# Minibinder edits against a Flavobacteriia GTP-binding protein

Target, a GTP-binding protein from Flavobacteriia: MIAKKVLLVGNFGVGKTSLIRRFVLNEFSEDYISTIGVRVSTKIVELNSEKIKLLIWDVAGTKDDEKVPKAYFLGASAAMYVFDLSREETYLNIKSQINTVKELSGLEYITVVGNKKDLLTSTELEKINKIISIPIDLVTSAKDDENVEDAFIALAKQCLK

Starting binder: QDEEEIEEVITEFYLFMSKLAEQGKLNNEEFQVIMELMAQLSDREEAEVFRQIKRRGLRKYDDIKDAIEDYMKR

Structure prediction before any mutation:
Amino acid sequence: MIAKKVLLVGNFGVGKTSLIRRFVLNEFSEDYISTIGVRVSTKIVELNSEKIKLLIWDVAGTKDDEKVPKAYFLGASAAMYVFDLSREETYLNIKSQINTVKELSGLEYITVVGNKKDLLTSTELEKINKIISIPIDLVTSAKDDENVEDAFIALAKQCLK
Amino acid sequence: QDEEEIEEVITEFYLFMSKLAEQGKLNNEEFQVIMELMAQLSDREEAEVFRQIKRRGLRKYDDIKDAIEDYMKR
Repeated sequence: MIAKKVLLVGNFGVGKTSLIRRFVLNEFSEDYISTIGVRVSTKIVELNSEKIKLLIWDVAGTKDDEKVPKAYFLGASAAMYVFDLSREETYLNIKSQINTVKELSGLEYITVVGNKKDLLTSTELEKINKIISIPIDLVTSAKDDENVEDAFIALAKQCLK
Repeated sequence: QDEEEIEEVITEFYLFMSKLAEQGKLNNEEFQVIMELMAQLSDREEAEVFRQIKRRGLRKYDDIKDAIEDYMKR
């Protein structure tokens, strides 16, 4: 069976752990706990009749003066950058943050996910799309289980390129 | 046997593997082989194998690979 390391990165409190719990366990949990370091979860996905075991690295949100160890990025086949649609500070500098992830991981493409869609109206979402400096690949709600599987399937497809 | 505890042990294993790779003691191909071997095990079995690797103090790719393969033959 193919096994692929994938990264979830983003600021503290954007809901990375909640997305992983929804995807792995099909349940919602509130993501309010500060995580320092990393947690690895696993999930088997099926693409085109092939099974891929995803090693999902939930990389703790970084503070400005703290660096994520470079070792966490080694061997990653894909990465998802998660931001919080309801918190502008999580996407103000998103282009710079994504470039940093590319440099550390060596990946040319990072999947961009806006989480917590359940907290926004369609009008508010349209406003964000006009303001944000990069395209959003998917918007998700871990709470409502909206597009969560699609986001991780997009990661798995990236691993096969 | 708590699912959270199992995840913590699995996390510790992959951090251990990443540290070996950072130190040049494990290349990317060897890391991929270990991930694919462990992918044939359940999460509980992965955690158990790593506990054995840790107890035995194994640090070399060949020894780690052999320990996983030996566990799989049981």

Nothing here was measured in a laboratory: every structure is predicted, and each effect is judged from the computed interface.

## 1. F31→W and M35→W

The helix 2 edits F31→W and M35→W are computed to be highly unfavorable. In the starting binder, M35 rests against target L55, while F31 makes no consistent contact. The mutant cannot be placed reliably on the target. Two bulky indoles may crowd this face, but neither is tested alone.

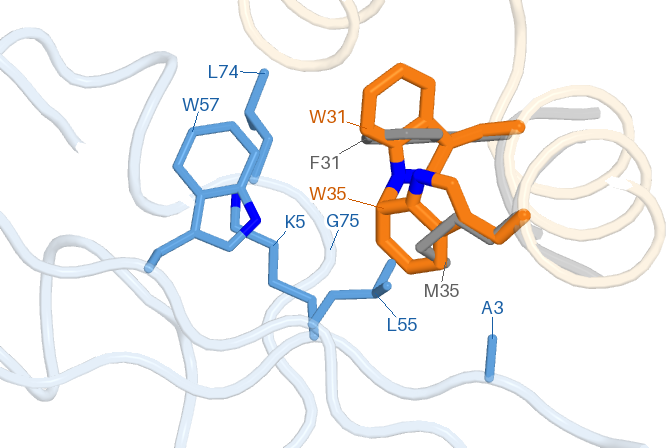
F31→W and M35→W near target K5, L55 and L74, with old side chains gray, new ones orange and target residues blue. These views use one predicted model apiece and draw its polar contacts as dashes; the text follows the consensus of the predictions, so the two can differ.

## 2. T11→Q

With T11→Q in helix 1, computed binding goes down sharply. Binder T11 lies against target V38 and R39 and hydrogen-bonds to the V40 backbone. Glutamine can also form hydrogen bonds, yet this mutant has no dependable placement, and the contacts do not reveal why.

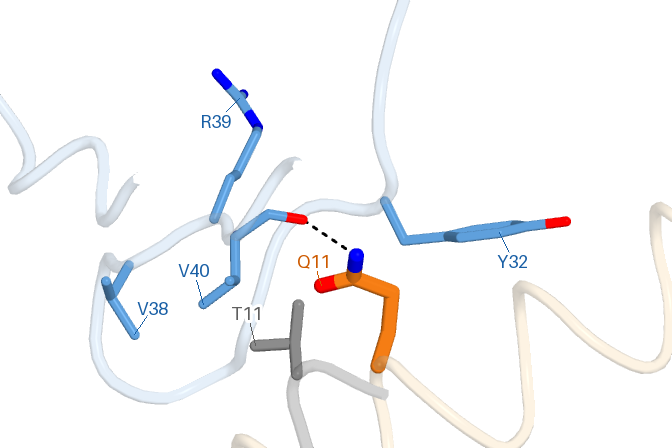
T11→Q beside target V38, R39 and V40.

## 3. E36→V

E36→V comes out far behind in the prediction. Binder E36, in helix 2, only grazes target M1, I2 and A3, which hardly explains why the mutant's binding mode becomes uncertain. Valine's poor helix propensity may contribute.

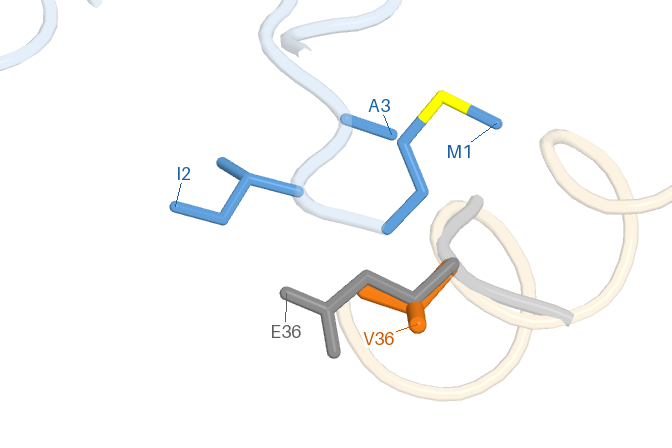
E36→V, overlaid on the earlier pose, near target M1, I2 and A3.

## 4. Q32→W

The Q32→W mutant is expected to be a much weaker binder. Binder Q32 hydrogen-bonds from helix 2 to the backbone of target A3, and the mutant has no well-defined position. A rigid indole is probably a poor substitute for a flexible amide at this strand.

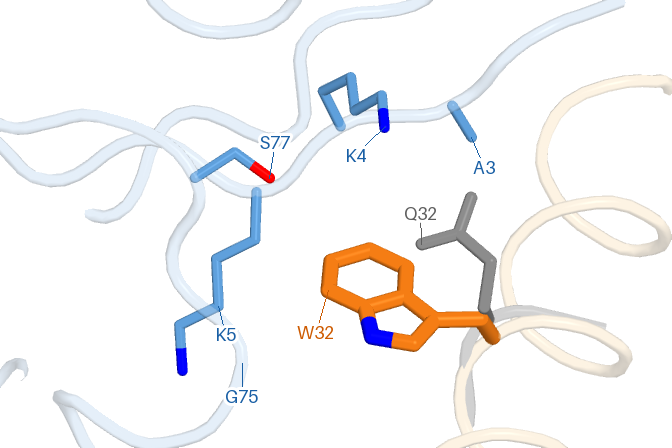
Q32→W, overlaid on the earlier pose, near target A3, K4 and K5.

## 5. E7→N and T11→W

Pairing E7→N with T11→W lowers computed binding steeply. Binder E7, in helix 1, forms salt bridges with target R21 and R39 and a hydrogen bond with S41. Asparagine removes that charge, while tryptophan adds bulk where T11 meets the target's V40 backbone. Either could explain why no clear complex emerges.

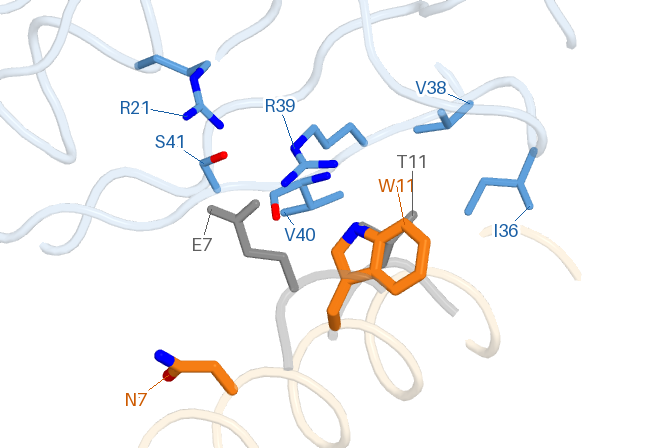
E7→N and T11→W near target R21, R39 and V40.

## 6. E7→L, L15→F, S18→Y and A39→L

Together, E7→L, L15→F, S18→Y and A39→L are computed to be strongly unfavorable. Besides removing the E7 charge, they enlarge three contacting side chains: L15 against target V38 and Y72, S18 against target A71, and A39 against target K53. Crowding is plausible, but the mutant's placement is too uncertain to tell. The starting binder is still the incumbent.

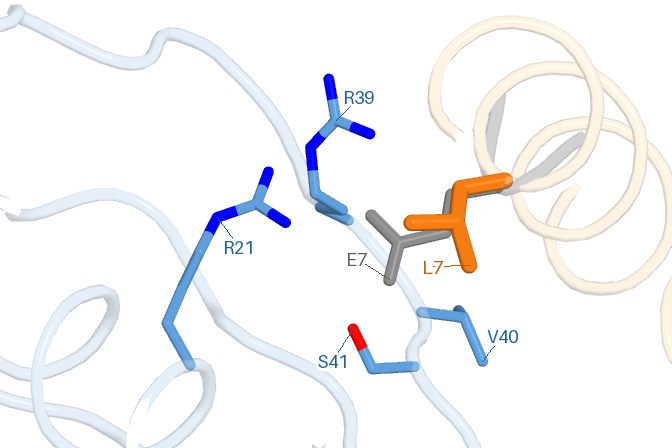
E7→L, overlaid on the earlier pose, near target R21, R39 and S41.

## 7. L15→V

L15→V comes out ahead in the prediction and becomes the incumbent. In helix 1, leucine touches target V38 and Y72, whereas valine keeps only Y72. Lost contact does not itself explain a gain, but a smaller hydrophobic group may let the helix sit more comfortably.

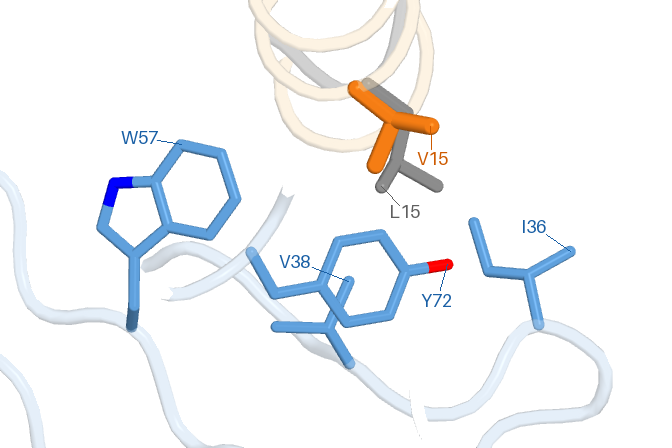
L15→V beside target V38, W57 and Y72.

## 8. Y14→S and E46→R

Computed binding goes down heavily with Y14→S and E46→R. Binder Y14 covers target V40, L55 and W57, a hydrophobic patch that serine is too small to span. In helix 3, arginine puts a like charge where E46 pairs with target K53. Both could contribute, and the mutant finds no convincing position.

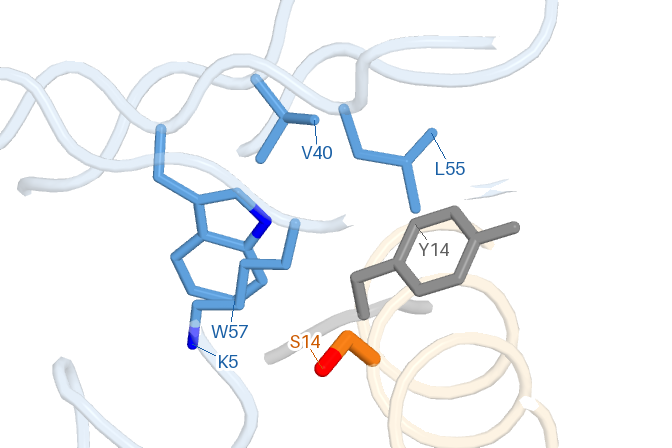
Y14→S near target V40, L55 and W57.

## 9. E7→L and D43→N

E7→L with D43→N gives a mutant expected to be a weaker binder. L7 only brushes target R39 and V40, losing glutamate's salt bridges and its hydrogen bond to target S41. In helix 3, N43 keeps the hydrogen bond to target T42 but loses the salt bridge to K53. Removing acids opposite basic residues is the likely cost, though the two shares cannot be separated.

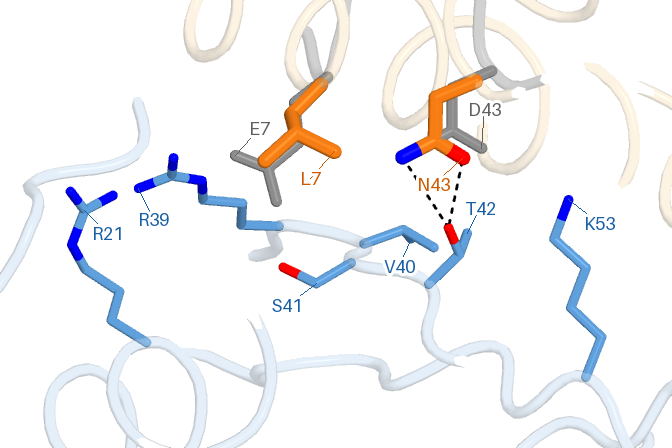
E7→L and D43→N near target R21, R39, T42 and K53.

## 10. E7→D, A39→G, L41→M and E46→L

The combination of E7→D, A39→G, L41→M and E46→L falls far behind in the prediction. D7 merely skims target V40, with no salt bridges. G39 and L46 give up their predecessors' contacts with target K53, while loop residue 41 touches it only lightly, as before. Binder Q32 also loses its hydrogen bond to target A3, suggesting a broad loosening that cannot be pinned on one edit.

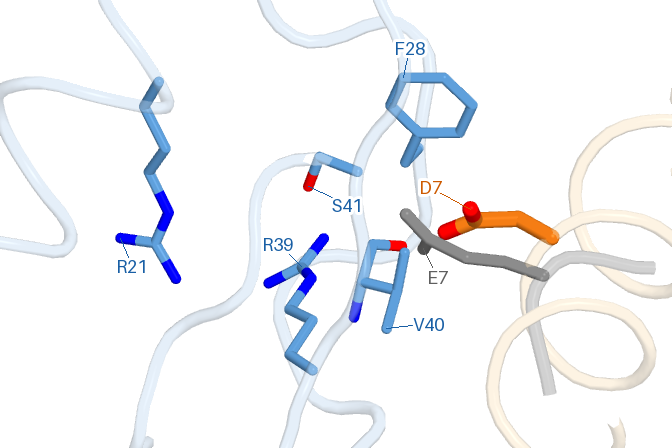
E7→D near target R21, R39 and V40.

## 11. T11→Q, A21→L, F31→Y and V49→I

Computed binding goes up with T11→Q, A21→L, F31→Y and V49→I, and all four enter the incumbent. Q11 lies against target R39 and V40 and preserves the backbone hydrogen bond, though it leaves V38. L21 reaches target L74 and Y31 reaches target G75, where neither predecessor made steady contact. Residue 49 stays off the interface.

Elsewhere, binder E22 gains target L74, and E36 gains target I2 and A3. Binder E7 loses its bonds to target R21 and S41, and M35 eases away from target L55. Wider coverage of the L74–G75 loop may outweigh these losses, although no edit is isolated. T11→Q fared badly alone in mutant 2, so its effect evidently depends on the surrounding sequence.

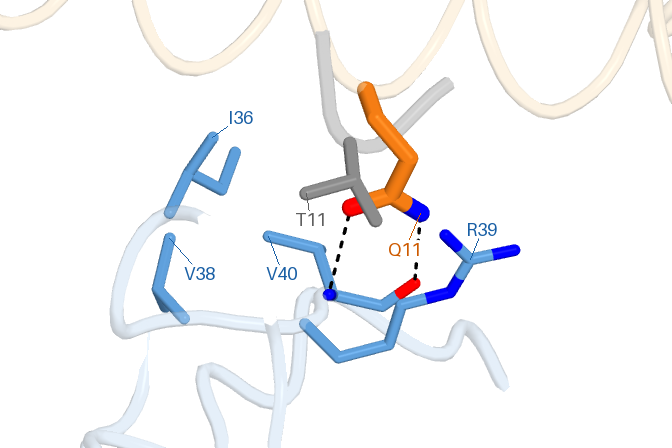
T11→Q beside target V38, R39 and V40.

## 12. E46→W

E46→W is computed to be very unfavorable, leaving the binder's position unresolved. E46 now makes only marginal contact with target K53, so contacts explain little. The loss may reflect weaker electrostatic attraction or a poorly accommodated ring in helix 3.

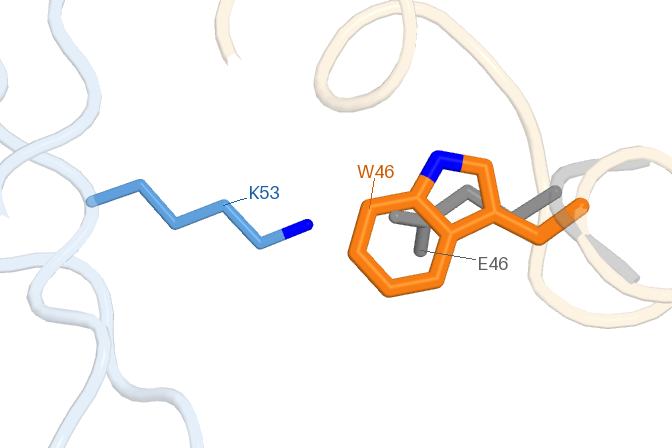
E46→W near target K53.

## 13. S18→I and A39→D

A much weaker binder is expected from S18→I with A39→D. Binder S18 hydrogen-bonds to target K5 and sits against A71, and isoleucine trades its hydroxyl for branched bulk. Aspartate adds charge where A39 lightly meets target M1, A3 and K53. Without a trustworthy model of the complex, either edit could be responsible.

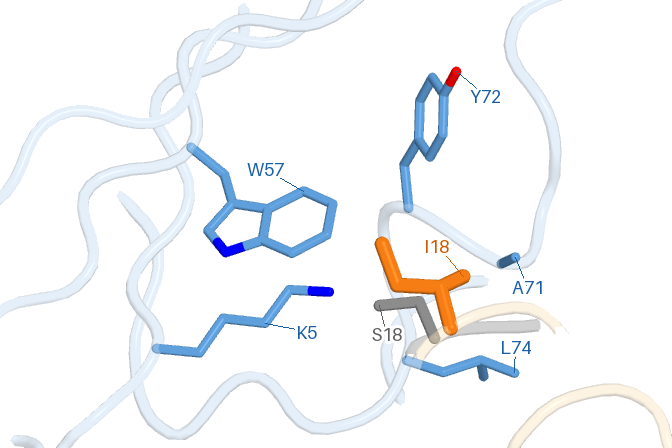
S18→I, overlaid on the earlier pose, near target K5, W57 and A71.

## 14. E7→D

E7→D leaves computed binding essentially unchanged and is not kept. The shorter acid still forms a salt bridge with target R39, although binder E8 loses its own. In this background, charge at position 7 seems to matter more than length.

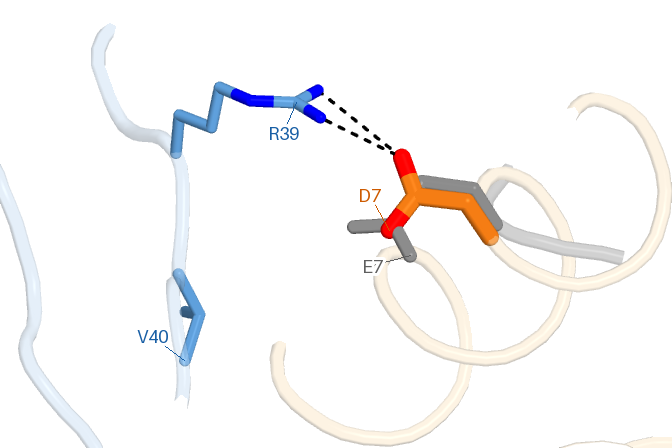
E7→D beside target R39 and V40.

## 15. V15→R

The prediction puts V15→R far behind the incumbent. Valine's contact with target Y72 disappears, arginine finds no steady partner, and binder E22 loses target L74. A long, charged side chain appears ill suited to this hydrophobic site.

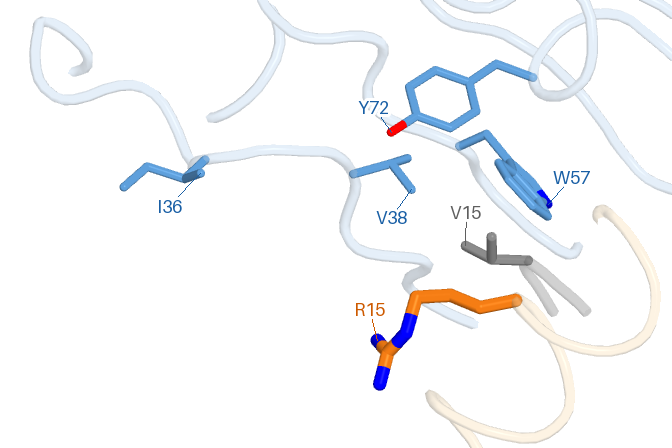
V15→R near target V38, W57 and Y72.

## 16. Y14→H and M35→L

Y14→H with M35→L is computed to be favorable, and the incumbent takes both. H14 retains tyrosine's contacts with target V40, L55 and W57 using a smaller ring. L35 settles against target L55, which methionine had only grazed. Binder Y31 gains target K5, while E36 loses target A3. Closer hydrophobic packing around L55 may underlie the gain.

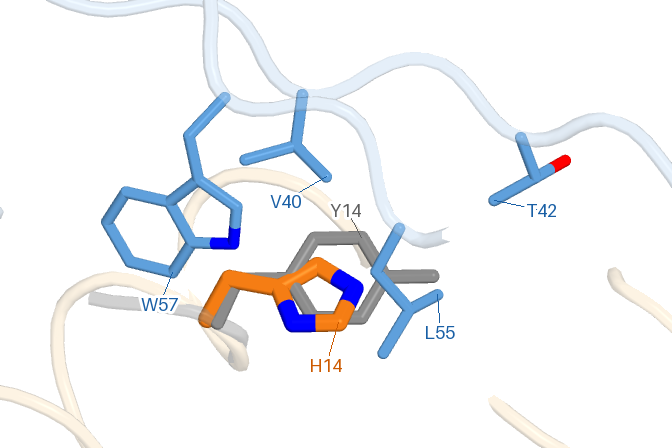
Y14→H beside target V40, L55 and W57.

## 17. H14→Y and K19→F

H14→Y with K19→F comes out about level in the prediction, so the incumbent stands. Y14 covers the same patch as histidine. In helix 1, F19 lies against target P69 and A71, where lysine scarcely reached A71, and binder E36 regains target A3. The extra contact brings no net benefit. Either ring seems acceptable at position 14, hinting that L35 mattered more in mutant 16, though K19→F confounds the comparison.

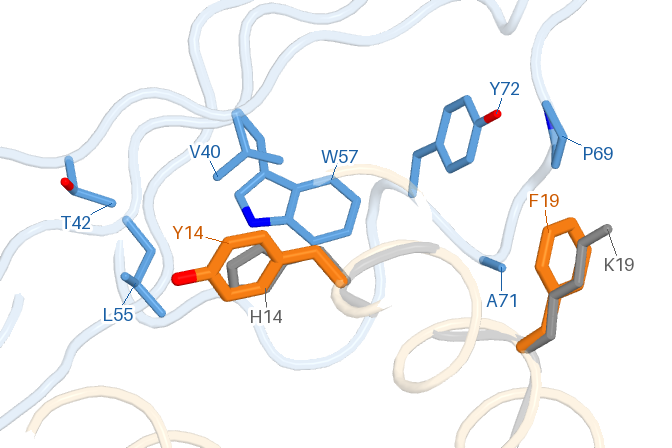
H14→Y and K19→F near target V40, W57, P69 and A71.

## 18. E4→A

E4→A is computed to be roughly neutral and is not carried forward. Neither side chain at this early helix 1 position contacts the target consistently, which fits the lack of effect.

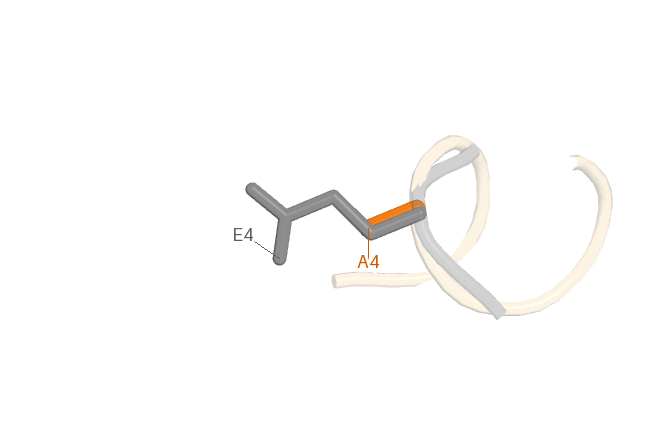
E4→A, with no target residue close enough to be drawn.

## The resulting design and what the target favors

Mutant 16 is the best overall, with a confidently modelled interface and much stronger predicted binding than the start. It carries T11→Q, Y14→H, L15→V, A21→L, F31→Y, M35→L and V49→I.

Final binder: QDEEEIEEVIQEFHVFMSKLLEQGKLNNEEYQVILELMAQLSDREEAEIFRQIKRRGLRKYDDIKDAIEDYMKR

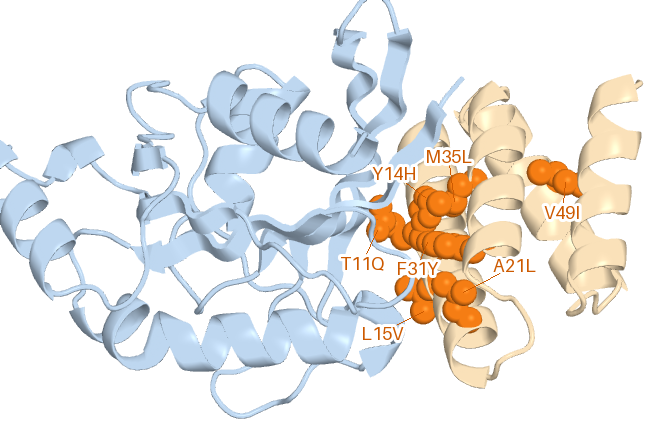
The whole final complex, with the target pale blue, the binder pale orange and side chains that differ from the start as orange spheres.

The predictions favor a hydrophobic center: a ring at binder position 14 over target V40, L55 and W57, a compact nonpolar residue at 15 against Y72, and leucine at 35 against L55. Small S18 fits by target W57 and A71. Binder L21, E22 and Y31 extend coverage across the target's L74–G75 loop, although their individual contributions are untested.

Polar anchors flank this center: an acid at position 7 for target R39, a hydrogen-bonding side chain at 11 for the target's V40 backbone, and Q32 for its A3 backbone. Glutamine at 11 is supported only alongside the other retained edits. Glutamate is best kept at 36, against target I2, and at 46, near target K53.

The predictions disfavor arginine at 15, valine at 36, and tryptophan at 32 or 46. Evidence from combined edits also cautions against tryptophan at 11, 31 or 35, serine at 14, larger residues at 18 or 39, and removing acids that face the target's basic side chains.